Designing a minibinder for a DUF937 domain-containing protein

The starting design is a helical minibinder of 89 residues, set against a DUF937 domain-containing protein from Acidimicrobiales. Every structure and binding outcome here is computed rather than measured.

Target: MDLRDAFGDGTGLLDQVVALIRRDGLMDLIGGLNQVGADDQTTSWMGPGANEPVSADRVRDALGPTRSQEIATALGVSTDDVAAGMARLLPLVVDRLTPDGTYPDDERLDSTDLSDIDLVALLGPG

Starting binder: SPELAALLAEIAALVKEIIALIKKRRANLGTDEDEIERFNELQETFNKQVIMWKHLYKAANDPKADPKEVKEELEELIKEMKELIAALQ

Backbone model:
């Protein structure tokens, strides 16, 4: 599925992911993913080496229906699109936000440069 | 450096062991609020150690970094991970 039809250049989705992390905390998001069995994936994102992919279904389960619908409504997309888009973005976003032994606070979230992420490639066909 | 590579390999093995212990403890959690809070603290400790592992991995591969300083930090992380293993058991 080509997610560019849903998200365009992807900046809206990225903004929603950052807003979710600011509102609820990266620890809550990681914890939710671990509860649905994604410990190996989240560990790979926070640790060295290649990032393991996560399924859209696990992202959906970790987010829950309320947060999924809020993001879907904000972007004018389906909750299936939200889950799929976030599954593509989260490995790289989490990796970038965890460079040094600490979870990001608001200052780190504001100062972390995410502009070099090729969102069009991440959200394209494949 | 073979010495730094050996320490990083030890951390990788400890990480696999900690993940297994965390999964086992999560599966056995009941509804006791104090046990849940303790588990969440241990999980958070592990996540911070993993992020520190990423940092030290980059430092170990940086030719500008002081290898003695990196070695000391890797040894401290290993000690902390072994303490976490003991706390998870």
């Amino acid at each position: 599925m080509d997610l560019r039809d849903a998200f365009g250049d992807g900046t809206g989705l990225l903004d929603q992911v950052v807003a979710l992390i600011r509102r609820d905390g990266l620890m809550d998001l990681i914890g939710g993913l671990n509860q649905v069995g994604a410990d190996d994936q989240t560990t790979s994102w926070m640790g060295p080496g290649a990032n393991e992919p996560v399924s859209a279904d696990r992202v959906r389960d970790a987010l829950g229906p309320t947060r999924s619908q809020e993001i879907a409504t904000a972007l004018g997309v389906s909750t299936d699109d939200v889950a799929a888009g976030m599954a593509r973005l989260l490995p790289l976003v989490v990796d970038r936000l965890t460079p040094d032994g600490t979870y990001p606070d608001d200052e780190r979230l504001d100062s972390t440069d995410l502009s070099d992420i090729d969102l069009v490639a991440l959200l394209g066909p494949g | 450096s073979p010495e730094l590579a050996a320490l990083l390999a030890e951390i990788a093995a400890l990480v696999k062991e900690i993940i297994a212990l965390i999964k086992k403890r999560r599966a056995n959690l009941g509804t006791d609020e104090d046990e849940i809070e303790r588990f969440n603290e241990l999980q958070e400790t592990f996540n911070k150690q993993v992020i520190m592992w990423k940092h030290l991995y980059k430092a170990a591969n940086d030719p500008k970094a002081d290898p003695k300083e990196v070695k000391e930090e890797l040894e401290e992380l290993i000690k902390e991970m072994k303490e976490l293993i003991a706390a998870l058991q």

On the binder's first helix, I19 touches target T43, K23 forms a salt bridge with target D40, and R26 forms one with target D39. On its second helix, V50 and I51 rest against target M46, while K54 pairs with target D95 and hydrogen-bonds to nearby backbone. Each trial mutates the running best binder and is compared with it.

1. Does V50F reduce the binder's affinity for the target? Result: Yes, predicted affinity falls sharply. V50, on the second helix, sits against target T43 and M46, and with phenylalanine there is no reliable bound structure. The ring is probably too bulky for this spot.

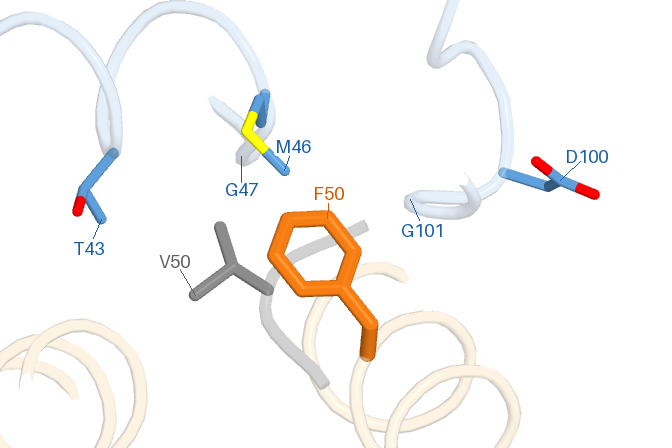
V50F near target T43 and M46, with the old side chain gray, the new one orange and target residues blue, as in all close-ups. Here and below, any dashes link polar atoms that lie close in one sampled model; some don't hold up in repeat predictions, and the text doesn't count them.

2. In which direction does K23Q push binding? Result: Steeply downward, in the prediction. K23 lies against target D39 and pairs with D40, whereas the variant finds no convincing placement. Neutral glutamine cannot form a salt bridge, which suggests this acidic patch needs a positive partner.

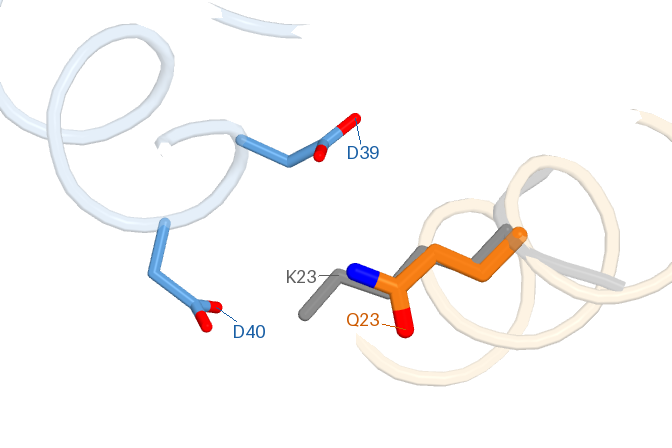
K23Q overlaid on the earlier design's pose, beside target D39 and D40.

3. Is I22H expected to be affinity-enhancing or affinity-reducing? Result: Expected to be strongly reducing. I22, on the first helix, only grazes target D39, yet the variant's binding geometry is uncertain. So slight a contact does not explain the loss; isoleucine may support the binder's own fold.

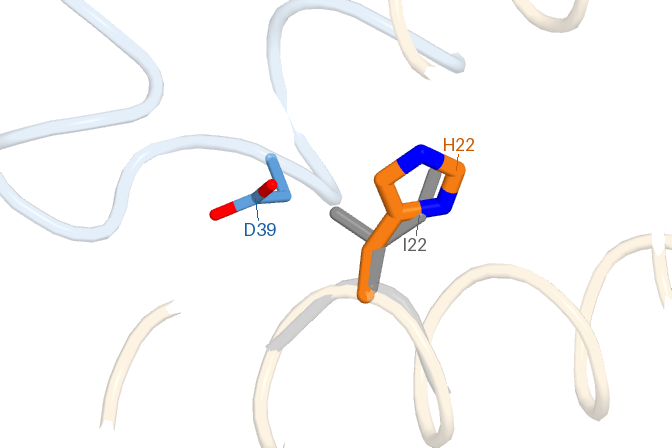
I22H overlaid on the earlier design's pose, beside target D39.

4. Does N47D reduce binding to the target? Result: Yes, it greatly reduces predicted binding. N47, on the second helix, touches target M46 and hydrogen-bonds to Y103; the variant does not dock dependably. Aspartate is similar in size, so the likely cost is placing a charge among largely nonpolar side chains.

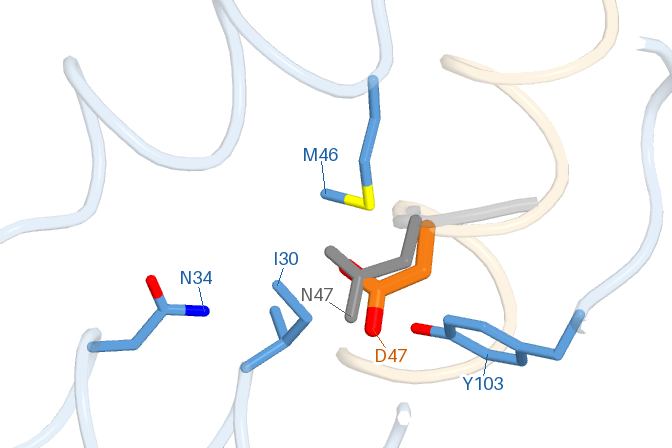
N47D overlaid on the earlier design's pose, near target M46 and Y103.

5. Do I19K, E44D, F46E and V50F together reduce affinity? Result: Yes, modelled affinity drops a long way. K19 still touches target T43, but D44 loses target M27, and E46 gives up a faint contact with T43. F50 reaches further, to target G47 and G101. The binder shifts, its K23 trading target D40 for D39 and its R26 leaving target N34. V50F is a suspect, having fared badly alone, though the others may contribute.

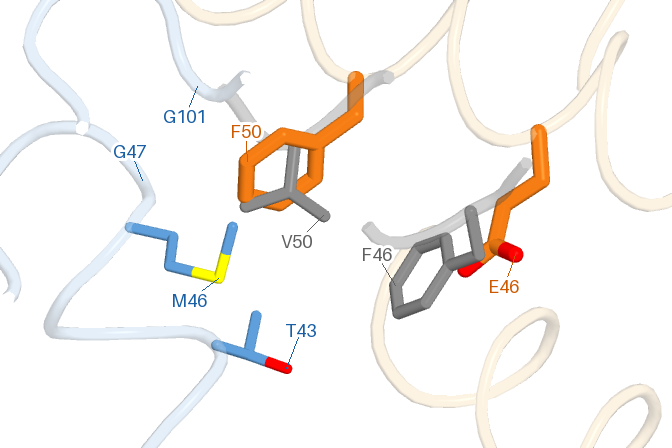
V50F and F46E with target T43, M46, G47 and G101.

6. In which direction does N47V push binding? Result: Upward, according to the prediction. Valine gives up the hydrogen bond to target Y103, keeps M46 and gains M27, while binder H55 picks up target G101. Considering aspartate's result too, this site appears to prefer a compact nonpolar group between the methionines. The variant becomes the running best.

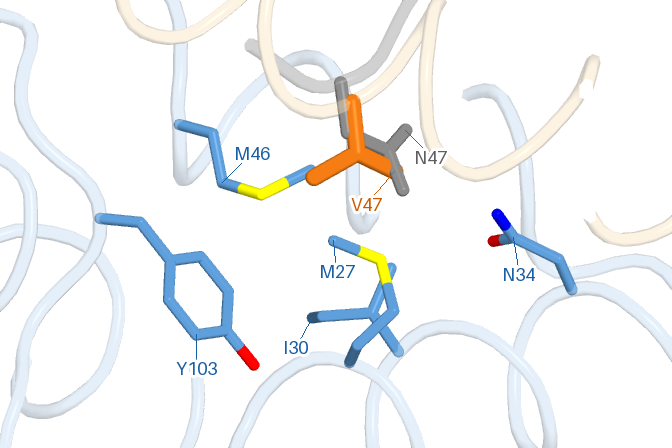
N47V among target M27, M46 and Y103.

7. Are Q43E, Y57H, A59L and E69K together expected to enhance or reduce affinity? Result: Expected to enhance it. Binder Q43 only brushes the target, whereas E43 lies against target M27 and hydrogen-bonds to N34, despite the like charge of nearby D39. H57 keeps tyrosine's contact with target P48, and positions 59 and 69 have no lasting contact before or after. E43 is a plausible contributor, but no mutation is tested alone. All four join the running best.

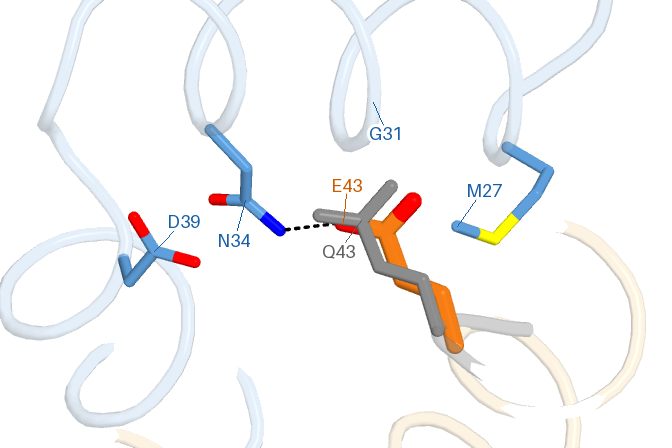
Q43E with target M27, N34 and D39.

8. Do E43I, V47F, K48V and K54Y reduce binding? Result: Yes, computed binding is far weaker, with no trustworthy docked arrangement. Isoleucine cannot make E43's hydrogen bond to target N34, and tyrosine cannot make K54's salt bridge to target D95. Phenylalanine may crowd the target's methionines, and valine shortens a side chain that reaches target Y103. Any of these could matter.

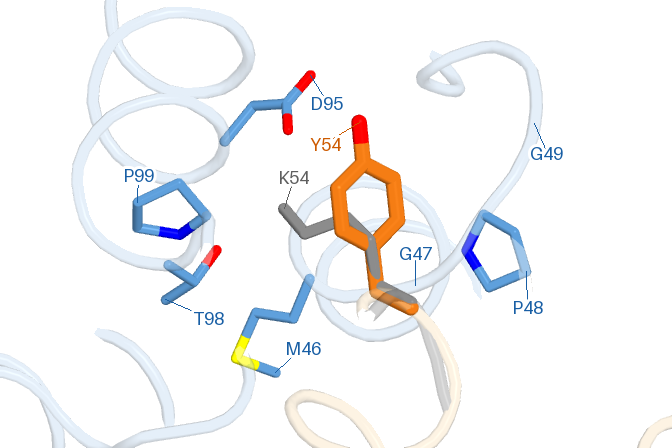
K54Y overlaid on the earlier design's pose, near target M46, D95 and T98.

9. Does E44F reduce the binder's affinity for the target? Result: No, predicted affinity increases. E44, on the second helix, touches target M27; phenylalanine keeps that contact and adds Y103. A nonpolar ring plausibly suits methionine and tyrosine better than a carboxylate does. E44F enters the running best.

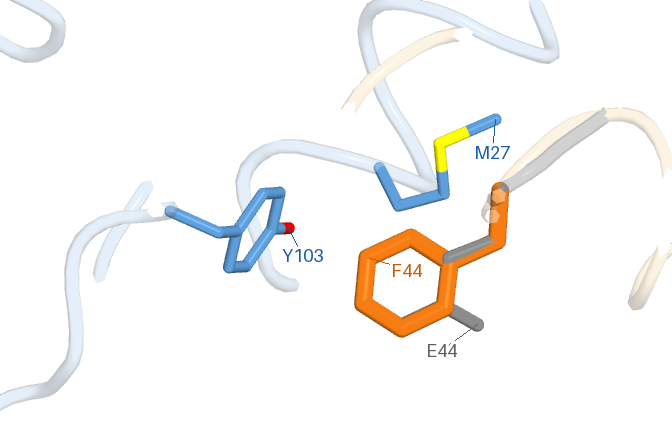
E44F beside target M27 and Y103.

10. In which direction do F44M, F46W, I51L and K58R push binding? Result: Far downward, as modelled. M44 loses target Y103, and L51 loses T102. W46 still only skims target T43, and R58 preserves the hydrogen bond to the backbone of target P99. Binder E43, K54 and H55 also shed contacts. The fit seems to loosen, with no single mutation demonstrably responsible.

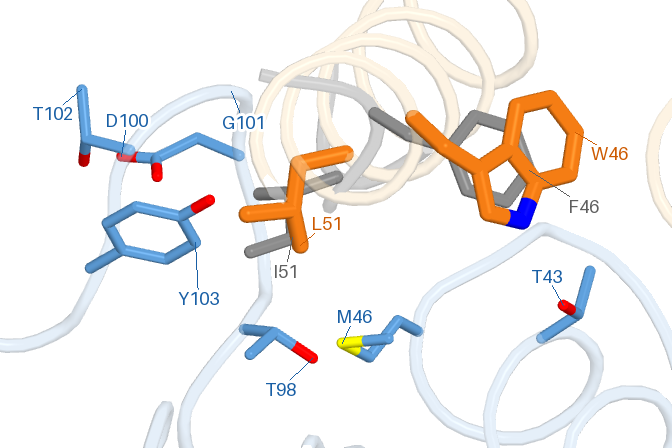
I51L and F46W with target T43, M46, T102 and Y103.

11. Is F44L expected to be affinity-enhancing or affinity-reducing? Result: Expected to be neither. Leucine touches target M27 and Y103 as phenylalanine does, and binder K48 also settles against Y103. Nonpolar contact with both appears to matter more than aromaticity. The running best keeps F44.

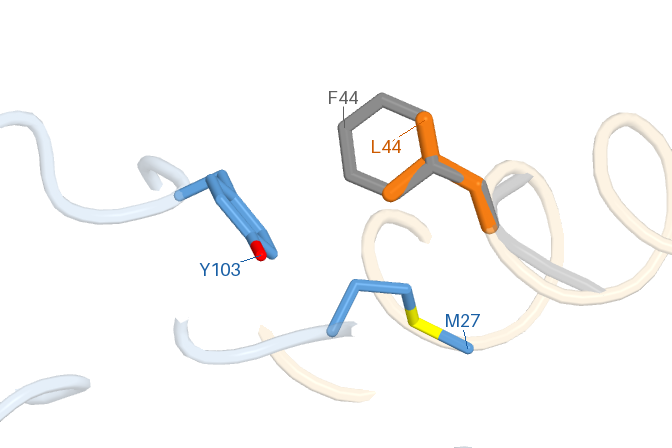
F44L beside target M27 and Y103.

12. Does R26N reduce binding to the target? Result: No, predicted binding holds. Asparagine still touches target Q35 but loses arginine's hydrogen bond to the N34 backbone and its salt bridge to D39. Binder K23 now pairs with D39 and hydrogen-bonds to the backbone of target G37, which may compensate. The running best retains R26.

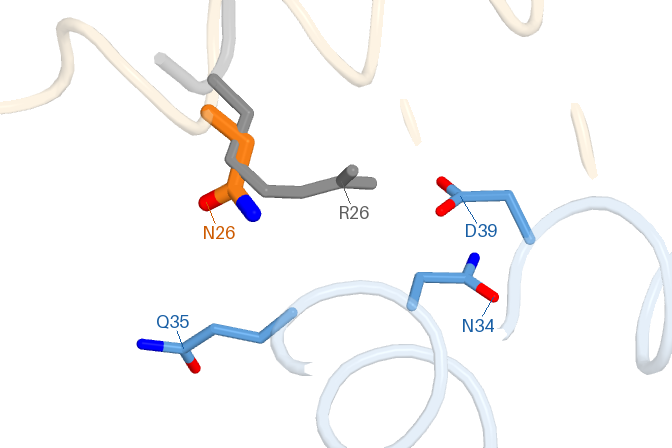
R26N with target N34, Q35 and D39.

13. Does W53P reduce affinity for the target? Result: Yes, predicted affinity plunges. W53 rests on target P48, and the variant has no well-defined binding position. Proline removes that broad ring and lacks the backbone NH a helix needs, so it probably distorts the second helix as well.

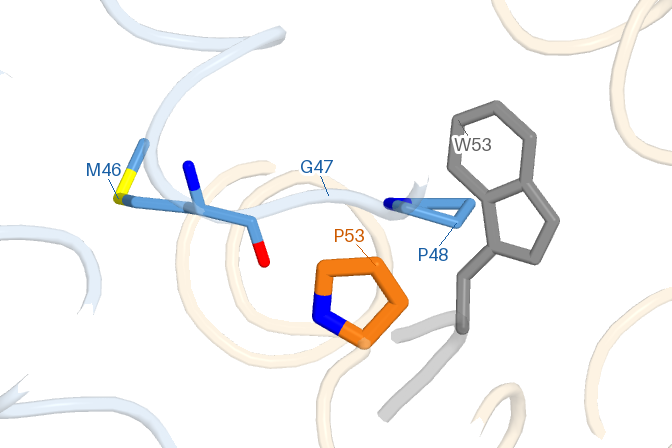
W53P overlaid on the earlier design's pose, near target P48.

14. In which direction do K23L, R26W, I51V and K54R push binding? Result: Sharply downward in the computation, which yields no credible complex. L23 and W26 remove the charges facing target D39 and D40. V51 offers less surface to target M46 and Y103, and R54, though positive, may fit poorly into lysine's backbone hydrogen bonds. The effects cannot be separated, although the loss echoes K23Q.

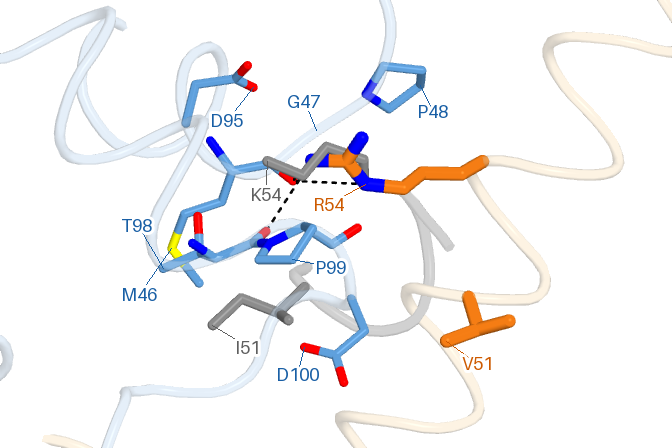
K54R and I51V near target M46, D95 and T98.

15. Are E43D, K48R, K54S and K58I expected to enhance or reduce affinity? Result: Expected to reduce it greatly. D43 loses target M27 and N34 yet stays near negative D39, and R48 loses a light touch on target Y103. S54 hydrogen-bonds to the backbone of target M46 but no longer reaches D95 or T98. I58 drops the hydrogen bond to target P99. These lost polar links probably contribute together.

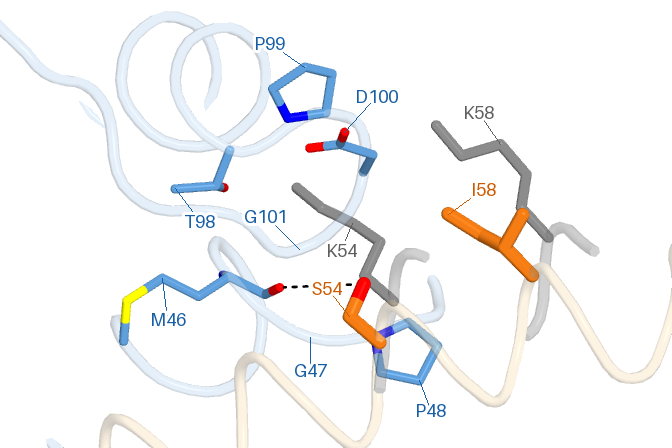
K54S and K58I with target M46, G47, T98 and P99.

16. Do I22M, E43D, F46Y and K48G reduce binding? Result: Yes, they markedly reduce predicted binding. M22 loses a marginal contact with target D39, and D43 keeps target M27 but loses N34. However, Y46 gains a hydrogen bond to target T43, and the backbones of binder G48 and F44 gain them to target Y103. The contacts do not readily explain the drop; glycine may destabilize the second helix.

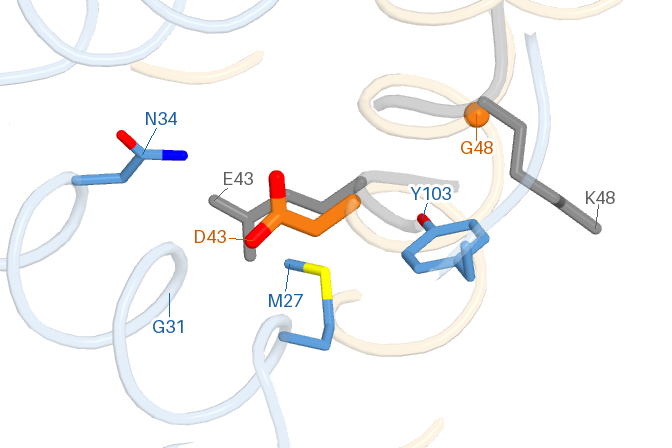
E43D and K48G with target M27, N34 and Y103.

The best design overall comes from trial 9 and carries Q43E, E44F, N47V, Y57H, A59L and E69K. It is predicted to bind far better than the start, with a confidently modelled interface.

Final binder: SPELAALLAEIAALVKEIIALIKKRRANLGTDEDEIERFNELEFTFVKQVIMWKHLHKLANDPKADPKKVKEELEELIKEMKELIAALQ

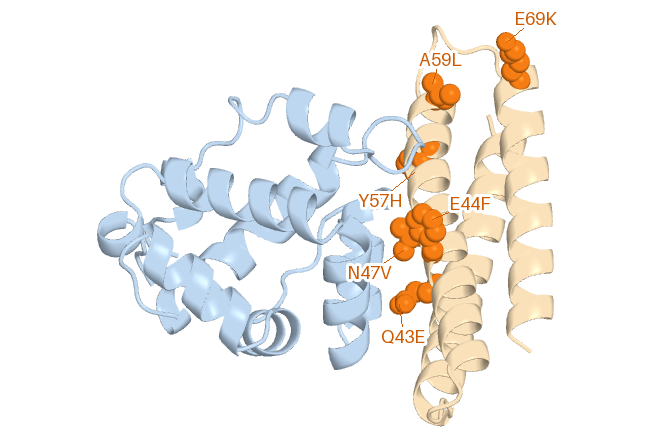
The whole final complex, target pale blue and binder pale orange, with side chains that differ from the start as orange spheres.

What does this target want from a binder? The predictions favor nonpolar side chains over its M27, M46 and Y103: phenylalanine or leucine at binder position 44, valine at 47 and 50, and isoleucine at 51, with W53 covering target P48. Around this patch, they favor binder K23 facing target D40, and binder K54 reaching target D95 and the neighboring backbone. Binder E43 and K58 add hydrogen bonds, though K54, I51 and these two are only tested in combinations. R26 appears replaceable by asparagine.

The predictions argue against neutralizing position 23, putting a negative charge at 47, crowding 50 with a ring, placing proline at 53, or swapping I22 for histidine, however little it touches the target.